The target is the type II nicking enzyme V.NaeI (vsr) from Lentzea aerocolonigenes.

Target sequence: MSDKSSRAAARARAHASGTYPAPLNAGRSRNMQANRRSGTKPEAALRSALFKLGYRYRKDFLLRLGDGVKVKPDIVFTARKVAVFIDGCFWHVCPDHGRQPTTNEWYWSPKLRRNVERDRTVNQSLTNAGWRVLRVWEHEELQDAVAAVVDTLHHLEHGFDTSAED

Starting nanobody binder, numbered sequentially along the chain: DVQLVESGGGLVQAGGSLRLSCAASGFTFSDYAMYWGRQAPGKGREWVSDISGSGGSTYYASSVKGRFTISRDNAKNTLYLQMNNLKPEDTALYYCAKDVYYDSGYEDYWGQGTQVTVSS

Predicted starting complex, target first:
């Protein structure tokens, strides 16, 4: 059985040898990753608000697109083919709050570039596959995010009932 | 478990060539961007090159552009770095890395590295 202490030891050796990147800010980096894994406030709040309005959706639903792209949108409306992403300002380089880090730029600058480029690839692949893509920044007001989702559902698929079904 | 195993390093004269390989296991290789980094003795770490999961997009540090070529064989789960016209400044420990999309909750995973030494 693989041992978590074995992985920790491998990370320690890589860090000591200089092959494992020093974190940008060990507390900051881990906190952001932990928050995202826990279904952080923006995602949970939006999901809850939509659920209370009667919308039903899939979360963490893997989409396999025909060009080999795989993606897990934060909210998926499968019948209406609407994919919703809640973008963290740091990770997706938001125009208002995005920053190029000044510490460990050798690691972070290429990584943030790859994230932005992946966002573009994902958007294009989803659009090519007939999906509507909605990206909402984590800094946006909840009611504005809800309105954007509802408007997208209404304006894209005439005749569909937007109420939840049991 | 994720494993990344680099090979192909060694001692080479300036102007020479080497091809590094990185054998990947423990994950769906084609789903992830991959990159090469290096660290020269007494110097900071440097990003060298990266390649998208499909292989369709490649990027290079200015110090290696035109001399190094990154590639991947998704059928063999292997990442490559072809290094031509090697210079003493290219002497470093070279390591491959799996780029982890930020929302997965995990940091990038790195190999142990392979040493490249370029003699004048």
């Amino acid at each position: 059985m693989s041992d978590k202490s074995s992985r920790a030891a491998a990370r320690a050796r890589a860090h000591a040898s200089g092959t494992y990147p020093a974190p940008l800010n060990a507390g900051r980096s881990r906190n952001m990753q932990a928050n995202r894994r826990s279904g952080t406030k923006p995602e949970a709040a939006l999901r809850s608000a939509l659920f209370k309005l009667g919308y039903r959706y899939r979360k963490d639903f893997l989409l396999r697109l025909g060009d080999g792209v795989k993606v897990k949108p934060d909210i998926v409306f499968t019948a209406r083919k609407v994919a919703v992403f809640i973008d963290g300002c740091f990770w997706h380089v938001c125009p208002d709050h995005g920053r190029q880090p000044t510490t460990n730029e050798w690691y972070w600058s290429p990584k943030l570039r790859r994230n932005v480029e992946r966002d573009r690839t994902v958007n294009q692949s989803l659009t090519n596959a007939g999906w509507r893509v909605l990206r909402v920044w984590e800094h946006e007001e909840l009611q504005d995010a809800v309105a954007a989702v509802v408007d997208t559902l209404h304006h894209l698929e005439h005749g569909f009932d937007t109420s939840a079904e049991d | 478990d994720v494993q990344l195993v680099e090979s192909g390093g060694g001692l080479v004269q300036a102007g020479g060539s080497l091809r590094l390989s990185c054998a990947a296991s423990g994950f769906t290789f084609s789903d992830y961007a991959m990159y090469w980094g290096r660290q020269a003795p007494g110097k900071g770490r440097e990003w060298v090159s990266d390649i998208s999961g499909s292989g369709g997009s490649t990027y290079y540090a200015s110090s290696v552009k035109g001399r190094f070529t990154i590639s991947r064989d998704n059928a063999k789960n292997t990442l490559y770095l072809q290094m031509n016209n090697l210079k003493p400044e290219d002497t470093a420990l070279y390591y491959c890395a799996k780029d982890v999309y930020y929302d997965s909750g995990y940091e990038d995973y790195w190999g142990q590295g392979t040493q490249v030494t370029v003699s004048s």

Every structure and every effect on binding described here comes from a model's predictions, not from measurement.

The first variant combines D99Y and Y101Q in CDR3 and, by the model, is far less likely to bind than the starting design. The binder's Asp99 originally forms salt bridges with target Lys111 and Arg114, while its Tyr101 rests against target Arg118 and hydrogen-bonds to Asp119. The variant cannot be placed reliably on the target. Replacing an acid with a bulky ring beside positive charges is a plausible cause, though either substitution could contribute.

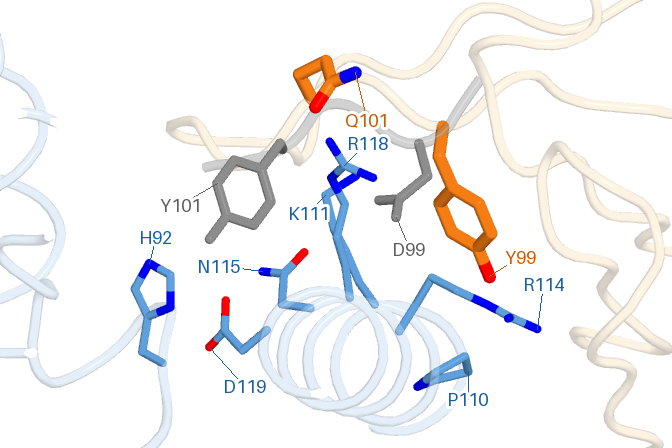
D99Y and Y101Q near target Lys111, Arg114, Arg118 and Asp119, with old side chains gray, new ones orange and target residues blue. Only one of the repeated predictions is pictured each time, with dashes for its possible hydrogen bonds; some don't hold up in repeat predictions, and the text doesn't count them.

Pairing A97V with V100T leaves the predicted chance of binding about the same. Binder position 97 makes no lasting contact either way, and Thr100 only grazes target Lys111, which the Val100 backbone had hydrogen-bonded. The binder shifts and gains hydrogen bonds to target Arg118, perhaps offsetting that loss. The starting design remains the current lead.

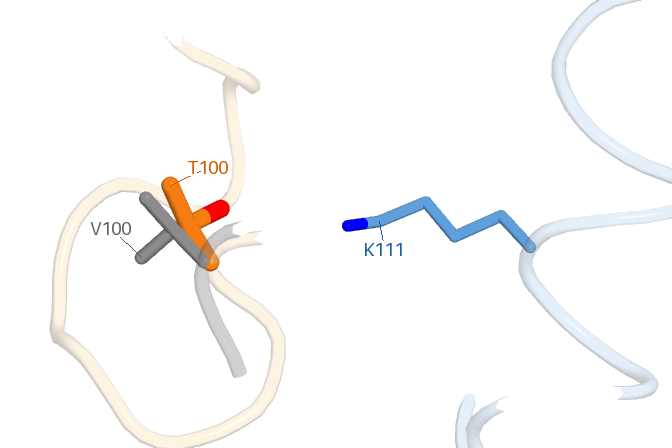
V100T beside target Lys111.

With D31E and A33Y in CDR1, the model finds binding about as likely as before. The binder's Glu31 preserves the salt bridge to target Lys70. Its Tyr33 lies against target Arg114 and Arg118 and hydrogen-bonds to Glu117, where alanine hardly reached Arg114. The added contacts do not explain the lack of gain, and neither substitution is kept.

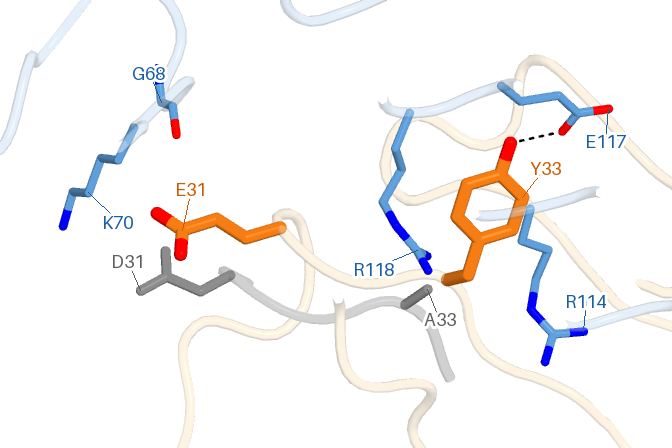
D31E and A33Y with target Lys70, Arg114, Glu117 and Arg118.

A33Y alone also makes no appreciable difference to the modelled likelihood of binding. Here the ring meets only target Arg114. The binder shifts, picking up contacts with target Gly18, Asn25 and Arg28 but losing a hydrogen bond to Tyr107, so the result may be an even exchange.

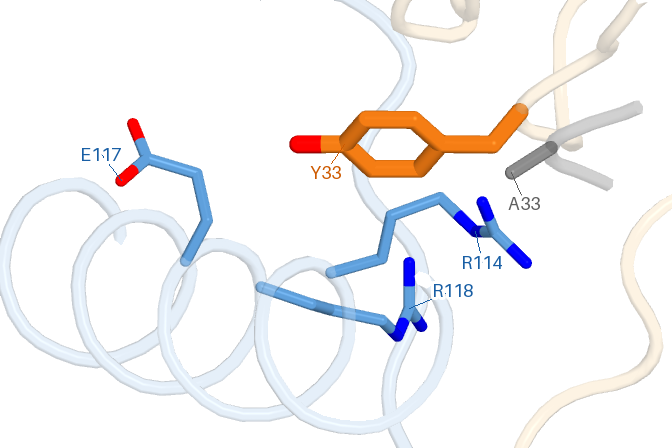
A33Y near target Arg114, Glu117 and Arg118.

A variant carrying G53Y and V100T is slightly more likely to bind, by the model, and becomes the current lead. In CDR2, Tyr53 settles against target Val69 and Thr121, where glycine made no stable contact. The binder's Thr100 hydrogen-bonds to target Lys111 through its side chain, replacing a backbone bond. Since V100T brought no gain alongside A97V, the new aromatic packing is a tempting explanation, but it is not tested alone.

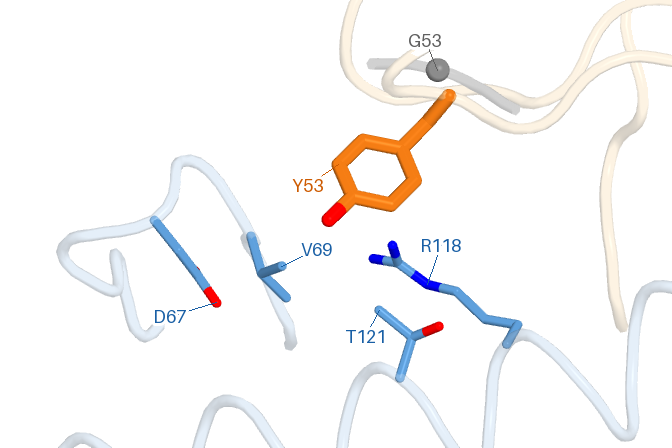
G53Y among target Asp67, Val69, Arg118 and Thr121.

Adding Y59N and Y101Q makes binding neither more nor less likely in the model, and the current lead stands. The binder's Asn59 still touches target Arg113 but gives up tyrosine's contacts with Glu117. Its Gln101 stays against target Arg118 and adds a hydrogen bond to it. That Y101Q is tolerated here suggests D99Y was the more damaging substitution in the first variant.

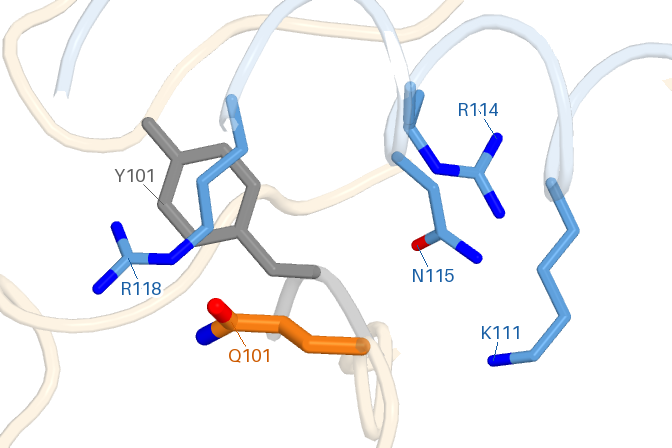
Y101Q with target Lys111, Arg114, Asn115 and Arg118.

Together, D31Q, A33Q and Y102K probably lower the predicted likelihood of binding, and they are not retained. The binder's Gln31 trades its salt bridge with target Lys70 for hydrogen bonds to the target backbone, and its Gln33 engages target Arg114. Lys102 leaves tyrosine's contacts with target His92, Asn115 and Arg118 to pair with Asp74 and Asp87, but also approaches target Arg135. That repulsion and the lost Lys70 bridge may outweigh the new bonds.

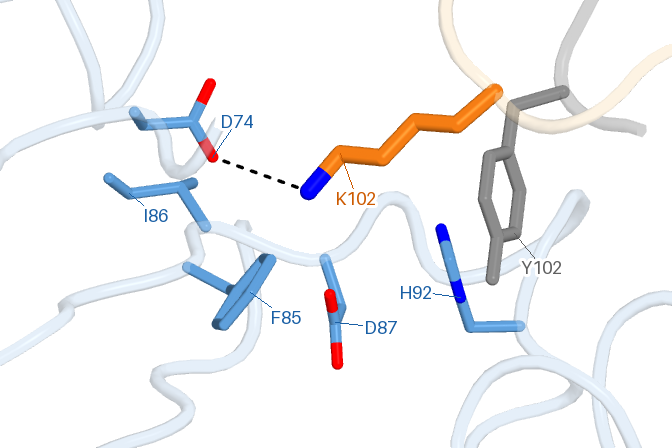
Y102K near target Asp74, Asp87 and His92, with the old binder overlaid on the new pose.

Next come D31E, A33Y, A97V and Y109S, which the model rates more likely to bind; all four enter the current lead. The binder's longer Glu31 forms salt bridges with target Arg64 as well as Lys70. Its Tyr33 again lies along target Arg114 and Arg118 and hydrogen-bonds to Glu117, while positions 97 and 109 have no persistent target contact before or after.

The same CDR1 pair made no difference earlier. It may work better beside the binder's Tyr53, which now also meets target Gly68 and Arg118, or Val97 and Ser109 may help indirectly by shaping CDR3. A substitution's value can depend on the sequence around it.

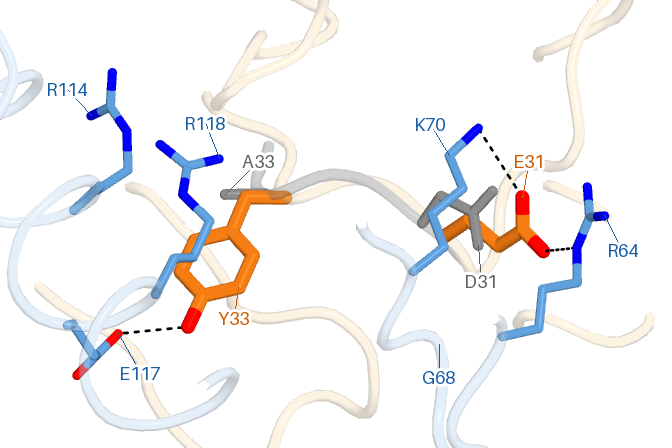
D31E and A33Y with target Arg64, Lys70, Arg114, Glu117 and Arg118.

T100F with D103Y yields a variant about as likely to bind as the current lead, by the model, and is set aside. The binder's Phe100 keeps the backbone bond to target Lys111 but lacks threonine's hydroxyl bond. Where Asp103 only brushed target Lys70, Tyr103 reaches target Gln33, Ile86, Asp87 and His92. Neighboring binder residues lose some packing, so the loop appears to be swapping contacts without net benefit.

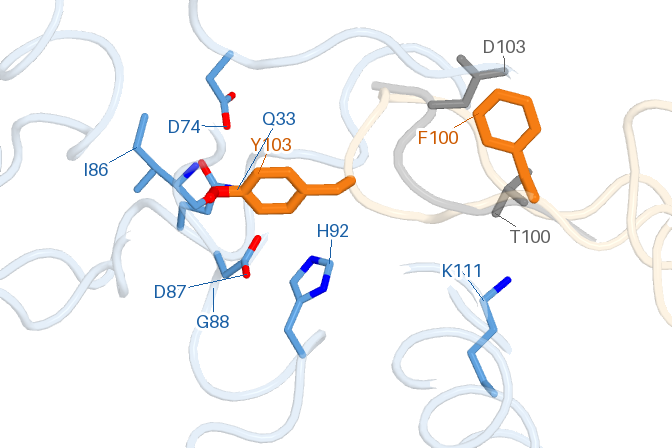
T100F and D103Y near target Gln33, Ile86, Asp87, His92 and Lys111, with the old binder overlaid on the new pose.

Under E31W, Y59W and Y101E, predicted binding becomes far less likely. The binder's Trp31 touches target Arg64 and Lys70 but cannot form salt bridges, whereas Trp59 preserves the contacts with target Arg113 and Glu117. Glu101 pairs with target Lys70 and abandons Asn115, Asp119 and Val122, and the binder's Tyr33 loses its bond to target Glu117. Removing the charge at position 31 and introducing an acid at a position that faced target Asp119 are both plausible costs, which this variant cannot separate.

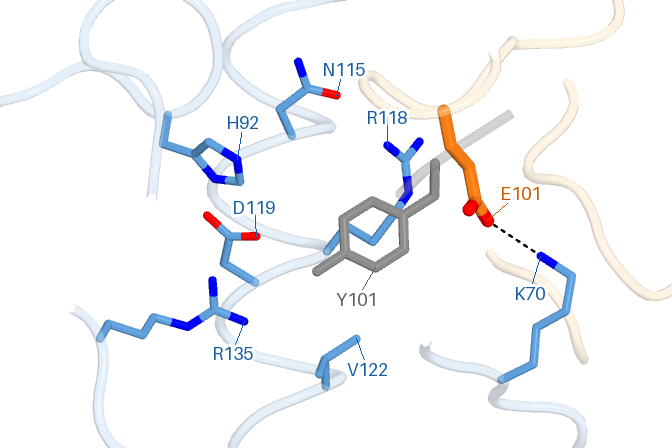
Y101E among target Lys70, Asn115, Arg118, Asp119 and Val122.

The model sees essentially no change in the chance of binding with Y106E, E107V and S109V, so the current lead holds. Binder positions 106 and 109 still have no settled target partner. Val107 nestles against target Arg11, Ala14 and Tyr20, where glutamate only skimmed Tyr20, but this extra contact near the target's N terminus seems to add little.

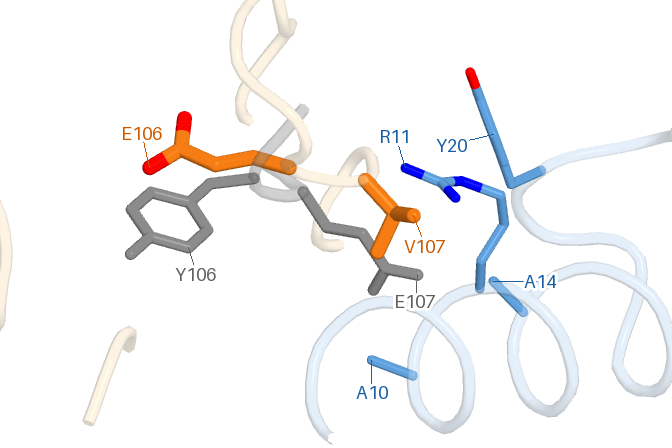
Y106E and E107V, shown with target Ala10, Arg11, Ala14 and Tyr20.

Y102E, D103G and G105T make binding more likely, by the model, and this variant becomes the current lead. The binder's Tyr102 had rested on target Phe85 and His92; Glu102 sits against Trp91 and His92, hydrogen-bonding to His92 and, through its backbone, to Asn115. Binder positions 103 and 105 previously offered little contact. Now the backbones of Gly103, Ser104 and Thr105 all bond to target Tyr107, and Gly103 also bonds to target Lys111. Glycine's flexibility may let the loop lie along this helix, although the credit belongs to the substitutions as a group.

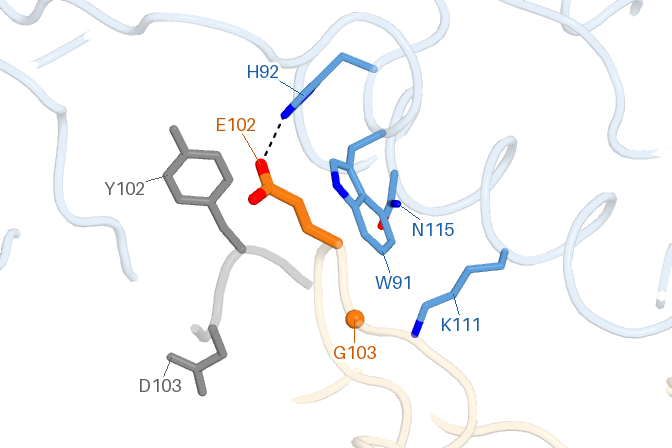
Y102E and D103G near target Trp91, His92, Lys111 and Asn115, with the old binder overlaid on the new pose.

A variant with D50W and T100D is far less likely to bind in the model. In the current lead, Asp50 forms salt bridges with target Arg113 and Arg114, and Thr100 hydrogen-bonds to target Lys111. No dependable arrangement of the new complex emerges. Tryptophan presumably removes the charge pairing and crowds the helix, but harm from Asp100 cannot be excluded.

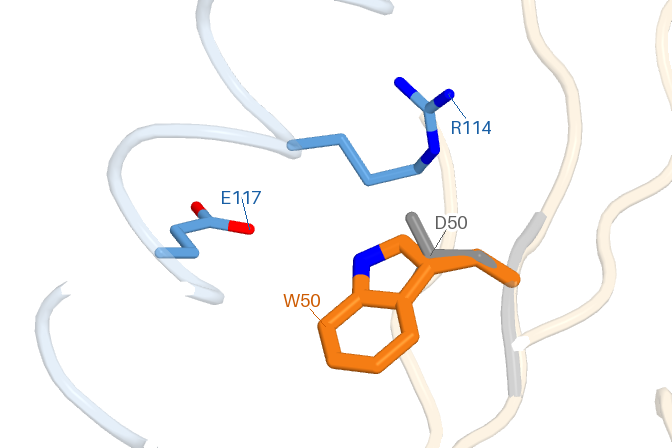
D50W near target Arg114 and Glu117, with the old binder overlaid on the new pose.

E102Y and G103M reduce the predicted likelihood of binding. The restored Tyr102 contacts target Trp91, Lys111 and Asn115, but bonds to His92 only through its backbone. Met103 turns to target Val71 and Phe85, giving up glycine's backbone bonds to Tyr107 and Lys111, and the binder's Thr100 and Ser104 also lose hydrogen bonds to that helix. This supports the inference that the loop's close fit matters more than added hydrophobic contact.

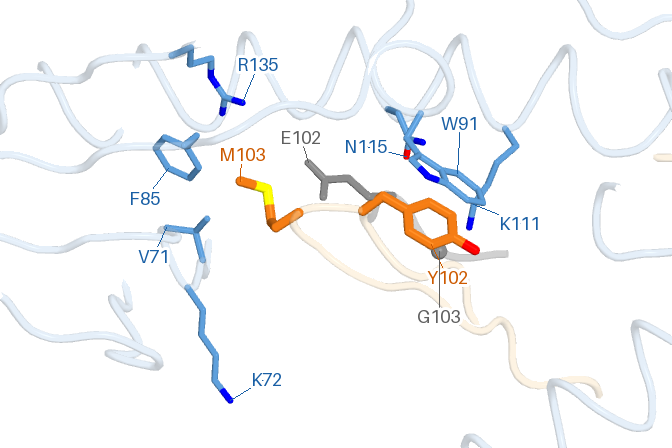
E102Y and G103M near target Val71, Phe85, Trp91, Lys111 and Asn115, with the old binder overlaid on the new pose.

The best design overall carries D31E, A33Y, G53Y, A97V, V100T, Y102E, D103G, G105T and Y109S. By the model, it is far more likely to bind than the starting nanobody, and its interface is predicted with confidence.

Final sequence: DVQLVESGGGLVQAGGSLRLSCAASGFTFSEYYMYWGRQAPGKGREWVSDISYSGGSTYYASSVKGRFTISRDNAKNTLYLQMNNLKPEDTALYYCVKDTYEGSTYEDSWGQGTQVTVSS

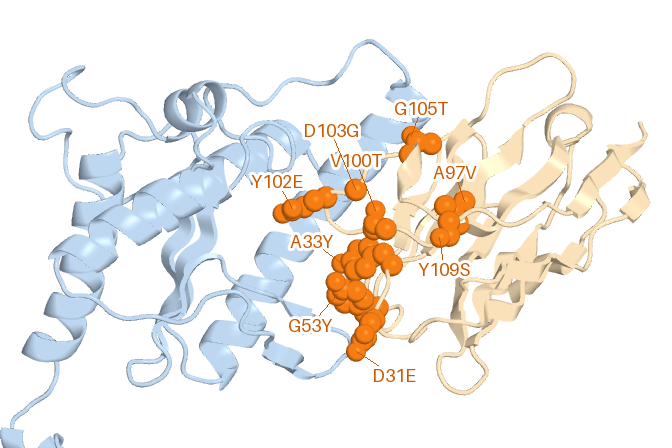
The whole final complex, with the target pale blue, the binder pale orange and side chains that differ from the start as orange spheres.

The predictions favor a binder that meets this target's positive charges with acids. Binder Asp50, Asp99 and Asp108 face the helix bearing target Lys111, Arg113, Arg114 and Arg118, while binder Glu31 pairs with target Arg64 and Lys70. Around these salt bridges, tyrosines at binder positions 33, 53, 59 and 101 supply packing and, except for Tyr53, hydrogen bonds to target Glu117 or Asp119, though smaller polar residues at 59 and 101 are tolerated in one variant. Framework Arg45, Trp47 and Trp110 cover target Trp106 and Pro110. In CDR3, the favored combination is Thr100, Glu102, Gly103 and Thr105, which reaches target His92 and brings the loop backbone against Tyr107 and Lys111.

The predictions disfavor variants that put bulky aromatics in place of the acids at binder positions 31, 50 or 99, add an acid at 101, or replace the Glu102 and Gly103 pair with large hydrophobic residues, and probably those with lysine at 102. Each of these warnings rests on substitutions made in combination. Extra contacts toward the target's N terminus bring no evident predicted gain, so the priorities are matching charges and fitting closely along the basic helix.